The target is a phosphoesterase from the archaeon Candidatus Helarchaeota, possibly one domain of a longer protein; enzymes of this broad class cut phosphate ester bonds. The binder is a small designed protein of 69 residues.

Target sequence: MGNTIKLGLIADTHIPTRARELPARLFEIFRDVDHIIHAGDYVNYTVIEELQKIAPMTGCYGNMDPTILKNKLTKVATLKIEKRIIKVIHDLGWGSRIKKLQKSGQFDVLVYGHTHKPSIKKEKNLILINPGSAPNAFMTSNSVGILYITPENIDCEILNYHCLKAGGFLLP
Starting binder sequence: MRRREIRFRAPVRIGDDESRLVDIVIDGREVSSPEDLERAVRRLAKKNGIVDENDLRALLRWLLRKAEQ

Structure prediction before any mutation:
Amino acid sequence: MGNTIKLGLIADTHIPTRARELPARLFEIFRDVDHIIHAGDYVNYTVIEELQKIAPMTGCYGNMDPTILKNKLTKVATLKIEKRIIKVIHDLGWGSRIKKLQKSGQFDVLVYGHTHKPSIKKEKNLILINPGSAPNAFMTSNSVGILYITPENIDCEILNYHCLKAGGFLLP
Amino acid sequence: MRRREIRFRAPVRIGDDESRLVDIVIDGREVSSPEDLERAVRRLAKKNGIVDENDLRALLRWLLRKAEQ
Repeated sequence: MGNTIKLGLIADTHIPTRARELPARLFEIFRDVDHIIHAGDYVNYTVIEELQKIAPMTGCYGNMDPTILKNKLTKVATLKIEKRIIKVIHDLGWGSRIKKLQKSGQFDVLVYGHTHKPSIKKEKNLILINPGSAPNAFMTSNSVGILYITPENIDCEILNYHCLKAGGFLLP
Repeated sequence: MRRREIRFRAPVRIGDDESRLVDIVIDGREVSSPEDLERAVRRLAKKNGIVDENDLRALLRWLLRKAEQ
């Protein structure tokens, strides 16, 4: 009997540069995930510590991350779950990086960030997912993703939410 | 109360940029305290090559939360 593996997907948190802290709702949304994937632009390593209070995590670094994070993380990260392969990269470029990654081997999911725009695209046997930015002090919406893996399929969703604390974020 | 398998998934580093999420089973009858659970988890983590202490602590916190249900 298979069981569903749940992965929390998060990117572009930009703490403390754009938001003071991770939103409290994140801890509710990710409460029961098996693993967390962060696709870069943390920017303070404390984001990793806060997420690790919820679940173990895998991450890549982004363009805004300081050298200390770039030394601890990699530009591309790979997570293997059963027969599924997940790649994590912050910036897709113009799509050319997808082709380069595909030359090194097949994979089933690509998690990325950078654009702050949540997106799910399904192409043949590949899912491209950007969880969006969480948190984002200037936007009216913040988002994360959830990836569901079973032996039979892979499914995913984007969850949008507002920041819970106006004191950390400017009212219009 | 049942014979119990404590099941969890742990990241095992298999390269500088690569991890595998491995399904691990502990005999729940060997775990009668949080200390027993920590000992079992750390033993199996070492056996499976899991070396990141922060990941181990996150996993232990996750498992203890699940046990409270």

No laboratory measurement stands behind what follows: structures and outcomes alike are computed, each effect being judged by how favorably a structure prediction model rates the interface.

The site on the target combines an exposed strand, running through Thr78, Lys80 and Ile81, with a neighboring patch formed by Ile5, Asp32, Asp34, His35, Gln52, Lys53, Ile54 and Pro56. In the starting model, the binder lays its strand 3 (Glu18 to Leu21) along the target's strand, backbone to backbone. Its helix 2 (Asp55 to Lys66) covers the patch around Gln52 and Pro56, and a loop carrying Arg9 reaches Ile5 and Asp34. The site is mixed in character, with greasy spots set among lysines and aspartates.

The first mutant carries Leu21Tyr/Arg61Glu. With both edits applied, binding to the target is presumably reduced, and the starting binder remains the best design so far. Leu21, in strand 3, packs against the target's His35 and Ile81 while its backbone pairs with Lys80; Arg61, on helix 2, makes only slight contact with Lys53. The model gives no reliable placement for the mutant, so its new contacts cannot be read. Tyrosine is bulkier than leucine and carries a polar hydroxyl, which may suit this greasy spot poorly.

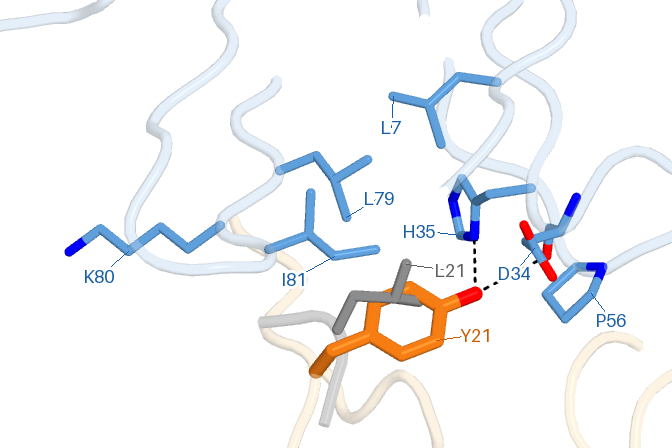
Close-up of Leu21Tyr, with the old side chain in gray, the new one in orange and the target's Leu7, Asp34, His35, Pro56, Leu79, Lys80 and Ile81 in blue. The close-ups each come from a single predicted structure, whose polar contacts are dashed; the text follows the consensus of the predictions, so the two can differ.

The next mutant combines Arg9Asn/Ser19Leu/Arg20Tyr. Upon these edits, the complex with the target is predicted to form far less readily, so the starting binder stays in place. Arg9 packs on Ile5 and forms a salt bridge with Asp34 of the target. Ser19 pairs through its backbone with Thr78 and Lys80, and Arg20 lies over Lys80 despite their like charges. None of these contacts can be followed into the mutant, whose pose is uncertain. Asparagine is short and uncharged, so it probably gives up both the salt bridge and much of the packing at position 9.

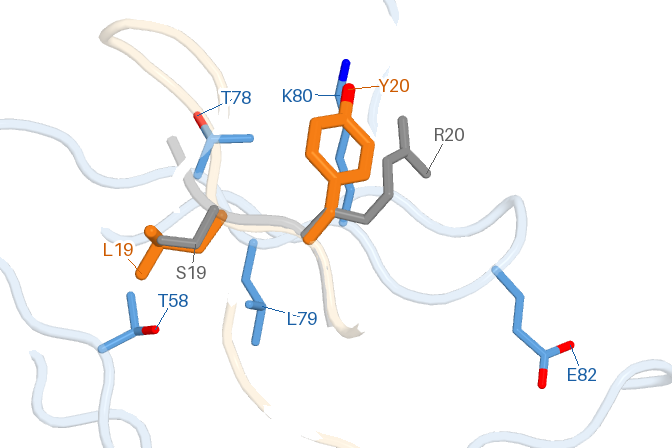
Close-up of Ser19Leu and Arg20Tyr, laid onto the earlier design's pose, with the target's Thr58, Thr78, Leu79, Lys80 and Glu82.

Asp17Asn/Leu21Phe comes next. The pair is likely, relative to the best design so far, strongly detrimental to binding the target, and neither edit is kept. Asp17 sits in the loop leading into strand 3, where it packs on the target's Thr74 and pairs by backbone with Thr78. Leu21 again starts from its place against His35 and Ile81. The mutant's own contacts are unresolved. Phenylalanine is greasy like leucine but larger, so crowding at position 21 is a possible cause, though the two edits cannot be separated.

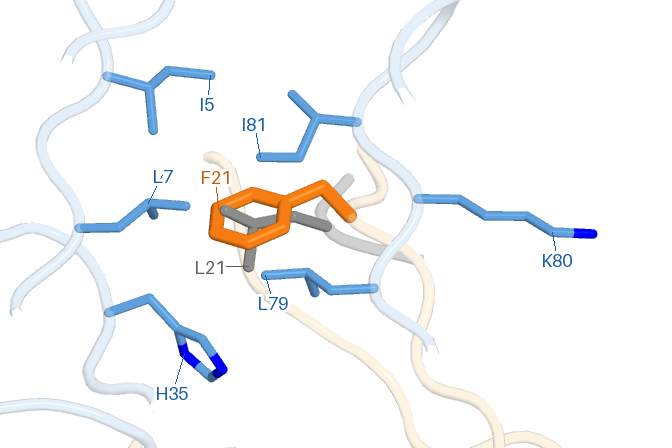
Close-up of Leu21Phe with the target's Ile5, Leu7, His35, Leu79, Lys80 and Ile81.

Another mutant brings together Ile14Trp/Ser19Glu/Trp62Phe. Binding to the target under these edits is, by prediction, badly impaired, and the starting binder is still the one to beat. Ile14, in strand 2, only grazes Lys80, while Ser19 contributes its backbone pairing with Thr78 and Lys80. Trp62, on helix 2, uses its side chain to hydrogen-bond to the backbone of the target's Val33. The mutant's pose is not dependable, but phenylalanine has no ring nitrogen and cannot make that hydrogen bond, which may be part of the loss.

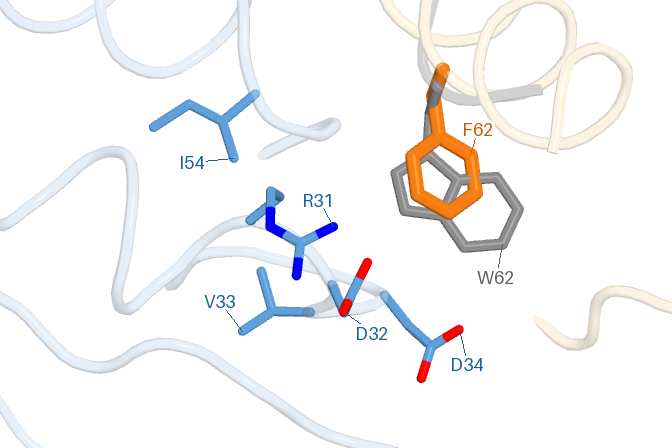
Close-up of Trp62Phe, laid onto the earlier design's pose, with the target's Arg31, Asp32, Val33, Asp34 and Ile54.

Arg9Tyr/Asp55Lys/Ala58Pro changes the loop and helix 2 together. With these edits, the hold of the binder on the target is expected to loosen, and the starting binder is retained. Arg9 begins with its packing on Ile5 and its salt bridge to Asp34; Asp55 hydrogen-bonds to the target's Gln52, and Ala58 packs on that same glutamine. What replaces these contacts is unclear. Proline tends to disrupt helices, so Ala58Pro may disturb the binder's own helix 2, but the mutant does not show which edit matters most.

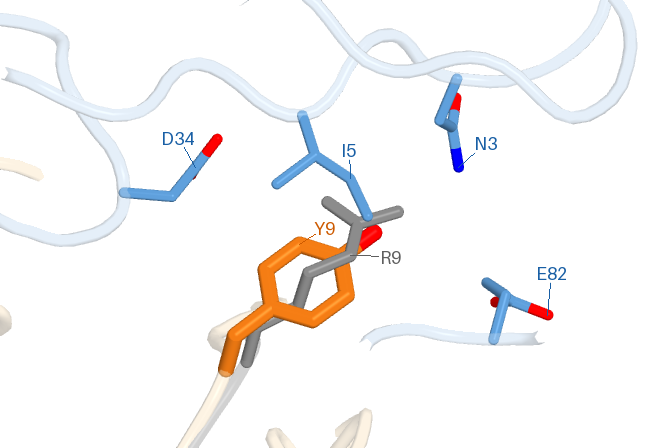
Close-up of Arg9Tyr with the target's Asn3, Ile5, Asp34 and Glu82.

The following mutant is Ser19Ala/Ala58Glu. With it applied, binding to the target is presumably reduced, and both edits are dropped. Here the model can be read. Ala19 keeps the backbone pairing with Thr78 and Lys80, and Glu58 still packs on Gln52. The binder's Arg65 even gains packing on Lys53 of the target. What disappears is the salt bridge between the binder's Lys66 and the target's Asp32, and losing that attraction may account for some of the decline.

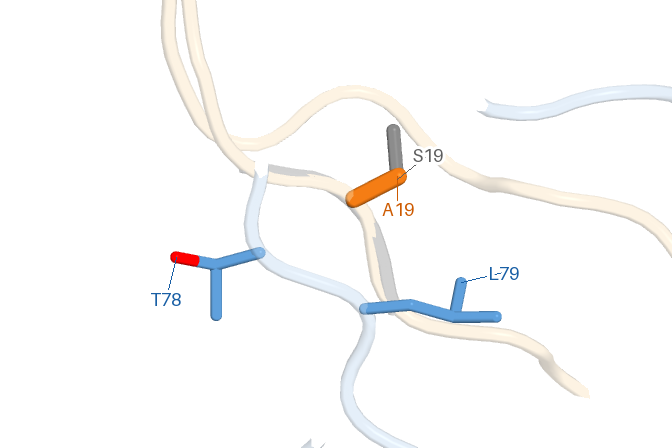
Close-up of Ser19Ala with the target's Thr78 and Leu79.

Leu59Phe/Arg61Ala/Lys66Glu places three edits on helix 2. Upon them, the complex is predicted to form much less readily, leaving the starting binder as the best design so far. Leu59 packs on the target's Pro56, Arg61 lies loosely near Lys53, and Lys66 forms its salt bridge with Asp32. The mutant's contacts are not resolved. Glutamate at position 66 would turn an attraction to Asp32 into a repulsion, a plausible contributor among the three.

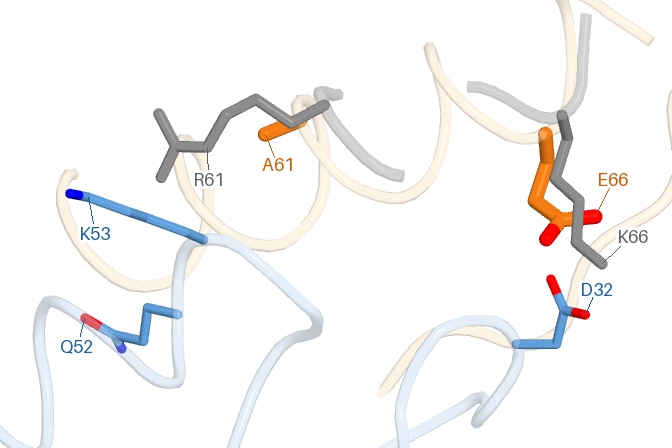
Close-up of Arg61Ala and Lys66Glu, laid onto the earlier design's pose, with the target's Asp32, Gln52 and Lys53.

Arg9Asn returns in a new pairing, Arg9Asn/Asp17His. This combination is likely, relative to the best design so far, strongly detrimental to binding the target, and it is not carried forward. Arg9 supplies the packing on Ile5 and the salt bridge to Asp34, and Asp17 the packing on Thr74 and the backbone pairing with Thr78. No trustworthy arrangement replaces them. As before, asparagine offers neither arginine's charge nor its reach, though the change at Asp17 may matter as much.

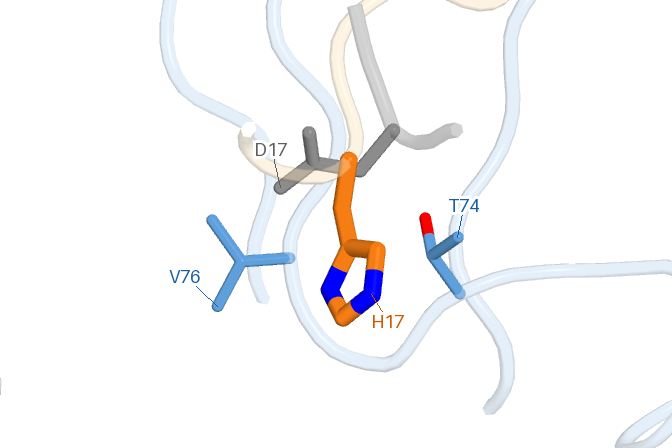
Close-up of Asp17His with the target's Thr74 and Val76.

Arg9Trp/Leu59Asn tries a different side chain at each of two familiar positions. Binding to the target under these edits is predicted to be improved, and both are carried forward into a new best design so far. Trp9 gives up the salt bridge with Asp34 but packs on Ile5, His35 and Ile81 of the target, while Asn59 still packs on Pro56. The whole binder shifts. Its Arg13 now hydrogen-bonds through its side chain to the backbone of Asn71 and Leu73 and packs on Thr74, while Pro11 leaves His35 and Pro56 and Asp17 leaves Thr74. The broad aromatic surface of tryptophan probably suits the greasy part of this patch, but the share owed to Leu59Asn is unknown.

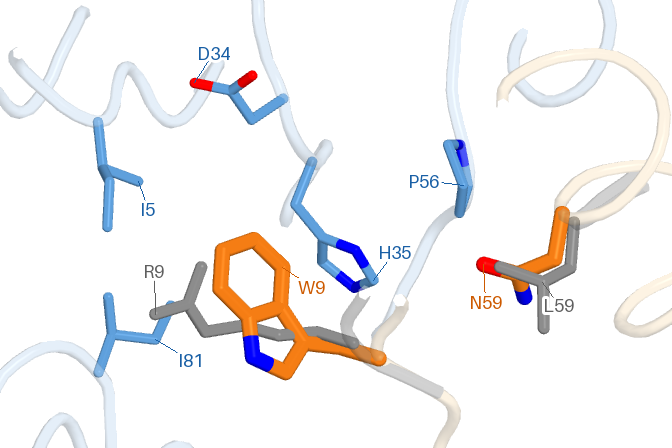
Close-up of Arg9Trp and Leu59Asn, with the old binder laid onto the new pose and the target's Ile5, Asp34, His35, Pro56 and Ile81.

On this new background comes Leu21Ile/Lys66Arg. With these edits, the hold of the binder on the target is predicted to loosen greatly, so neither is kept. In the shifted pose, Leu21 packs on His35, Thr58 and Leu79 and pairs by backbone with Thr78. Ile21 keeps that pairing and most of the packing, adding Thr78 but losing His35. Arg66 preserves the salt bridge that Lys66 makes with Asp34 and adds a side-chain hydrogen bond to the backbone of Val33. These contacts do not explain so large a drop.

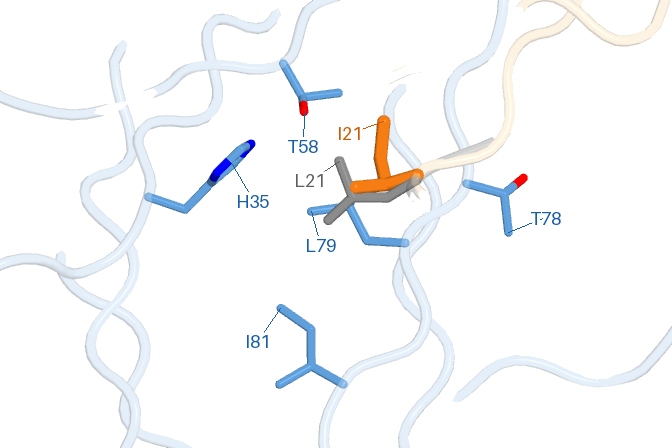
Close-up of Leu21Ile with the target's His35, Thr58, Thr78, Leu79 and Ile81.

Asp17Glu/Arg20Val/Leu21Ala changes the start of strand 3 and the loop before it. With all three applied, binding to the target is presumably enhanced, and the best design so far now includes them. Asp17 had bonded to and packed on Tyr61, and its side chain had reached the backbone of Lys75. Glu17 loses those bonds but keeps its backbone pairing with Lys75 and Val76 and its packing on Lys75. Val20 moves from a glancing contact with Thr78 to packing on Lys80. Ala21 retains packing only on Leu79, yet its backbone now pairs with Lys80 as well as Thr78. Trp9 leaves His35 and hydrogen-bonds to the backbone of Lys80. Removing the positive charge of Arg20 from a lysine-bearing surface may help, though the edits are not separated.

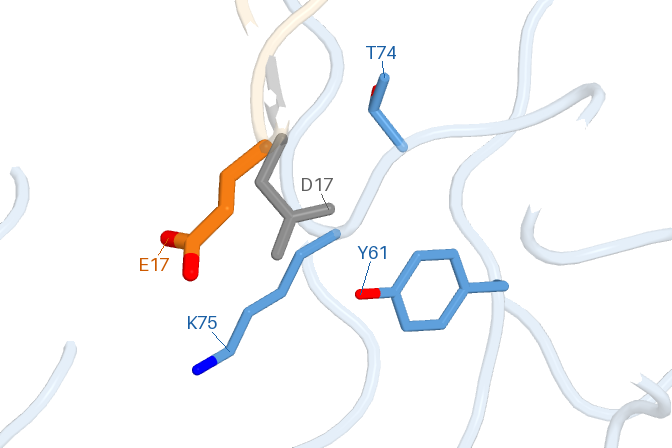
Close-up of Asp17Glu with the target's Tyr61, Thr74 and Lys75.

Next is Glu17Trp/Glu18Ile/Asp52Lys. Upon these edits, the complex is predicted to form far less readily, and the best design so far is unchanged. Glu17 supplies the pairing with Lys75 and Val76, Glu18 lies lightly against Thr74 and Val76, and Asp52, in the loop before helix 2, forms a salt bridge with the target's Lys72. The new contacts cannot be trusted. Lysine at position 52 would set two positive charges against each other, which probably adds to the harm.

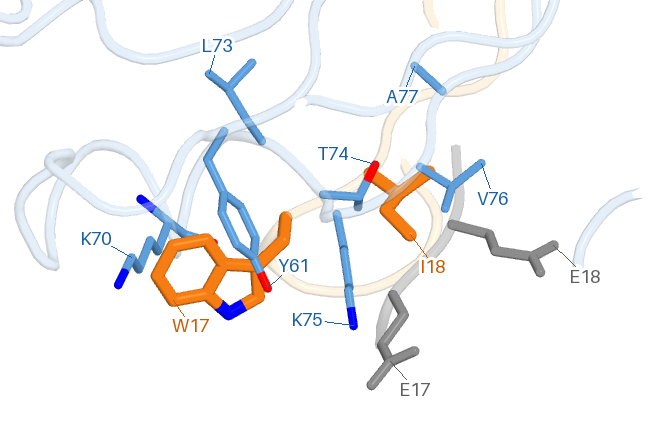
Close-up of Glu17Trp and Glu18Ile, laid onto the earlier design's pose, with the target's Tyr61, Lys70, Leu73, Thr74, Lys75, Val76 and Ala77.

Ser19Asp/Asn59Tyr follows. It is likely, relative to the best design so far, strongly detrimental to binding the target, and both edits are discarded. Ser19 bonds to Thr74 through both backbone and side chain, packs on it, and pairs by backbone with Val76 and Thr78. Asp19 keeps only the backbone bond to Thr74 and the pairing with Thr78. Tyr59 still packs on Pro56. Elsewhere, Trp9 regains His35 but loses its bond to Lys80, Arg13 exchanges the backbones of Asn71 and Leu73 for that of Lys72, and Glu18 packs on Val76. The weaker network around position 19 is a reasonable, if partial, explanation.

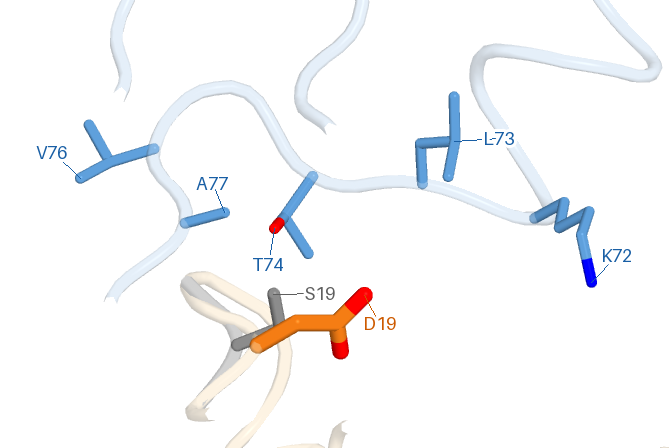
Close-up of Ser19Asp with the target's Lys72, Leu73, Thr74, Val76 and Ala77.

Asp52Thr/Asp55Glu alters two acidic residues that both form salt bridges with Lys72. Binding to the target under this pair is, by prediction, severely impaired, and the aspartates stay. Thr52 has no lasting contact with the target. Glu55 merely brushes Gln52, losing both its hydrogen bond there and its salt bridge, while Val20 gains packing on Thr78. Threonine carries no charge to offer Lys72, and glutamate, though still negative, is longer and apparently does not substitute for aspartate here.

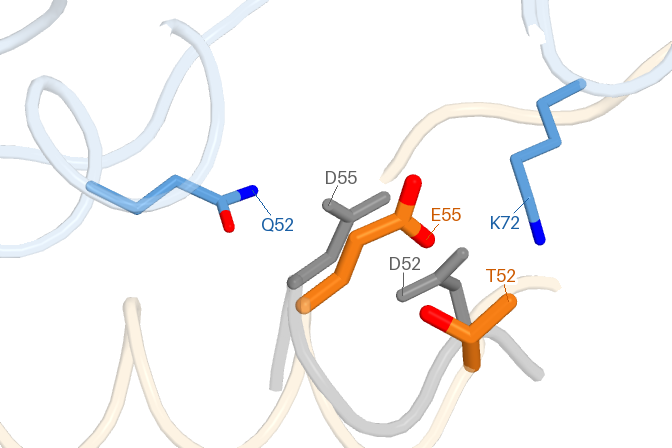
Close-up of Asp52Thr and Asp55Glu with the target's Gln52 and Lys72.

Asp16Glu/Glu38Lys touches two residues at the margins. With these edits, the hold of the binder on the target is predicted to tighten, and both are carried forward. Residue 16, in the loop before strand 3, only skims Thr74 before and after, and residue 38, on helix 1, has no lasting contact with the target either way. The visible changes lie elsewhere: Arg7 gains a salt bridge with the target's Glu82, and Trp9 packs on Asp34 and His35 while losing its bond to the backbone of Lys80. The contacts do not show how the edits bring this about.

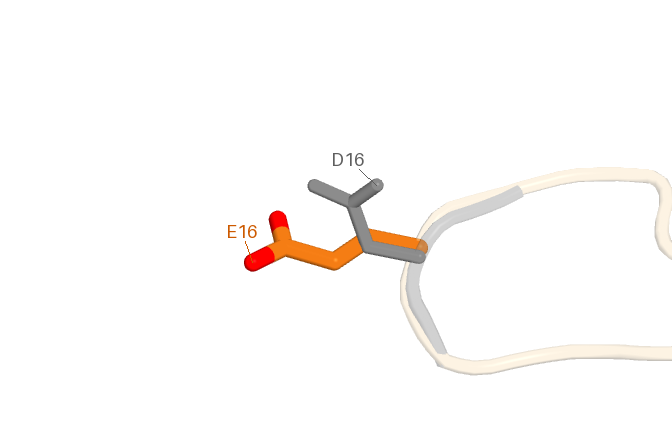
Close-up of Asp16Glu, with no target residue close enough to be drawn.

This last mutant is the overall best, predicted to bind far better than the starting binder.

Final binder sequence: MRRREIRFWAPVRIGEEESVAVDIVIDGREVSSPEDLKRAVRRLAKKNGIVDENDLRANLRWLLRKAEQ

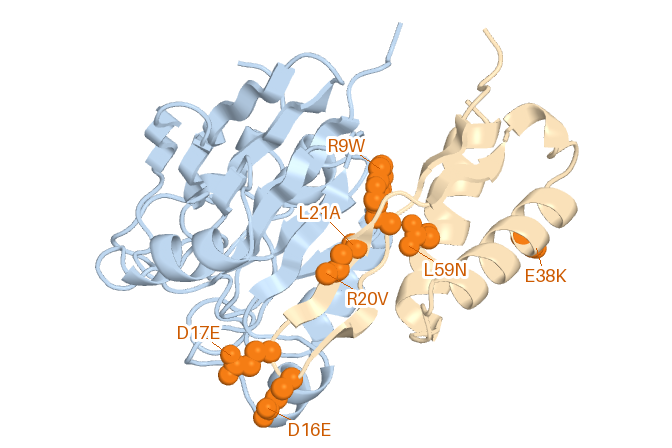
The whole final complex, with the target in pale blue, the binder in pale orange and the side chains that differ from the start as orange spheres.

Taken together, the predictions favor a binder that pairs its strand 3 with the target's exposed strand and anchors both flanks. Position 9 favors a broad aromatic, tryptophan, over Ile5, His35 and Ile81; asparagine appears only in losing combinations, as does tyrosine in its single trial. Position 21 favors small alanine, with tyrosine, phenylalanine and isoleucine all in mutants that fare worse, though never alone. Position 19 is best left as serine, which bonds to Thr74 while its backbone pairs with Val76 and Thr78; alanine, leucine, glutamate and aspartate all come with losses. Position 17 accepts glutamate beside Lys75, whereas asparagine, histidine and tryptophan accompany failures.

Near Lys72, the predictions favor aspartate at both 52 and 55, and warn against removing or reversing those charges. On helix 2, Ala58 against Gln52, Asn59 against Pro56, and Trp62 against Asp34 and Pro56 are worth keeping, while Arg13 and Arg61 serve by reaching target backbone. A negative charge at position 66, close to the target's aspartates, looks unwise. Most of these edits were tested in company, so each preference is a lead to test singly rather than a settled rule.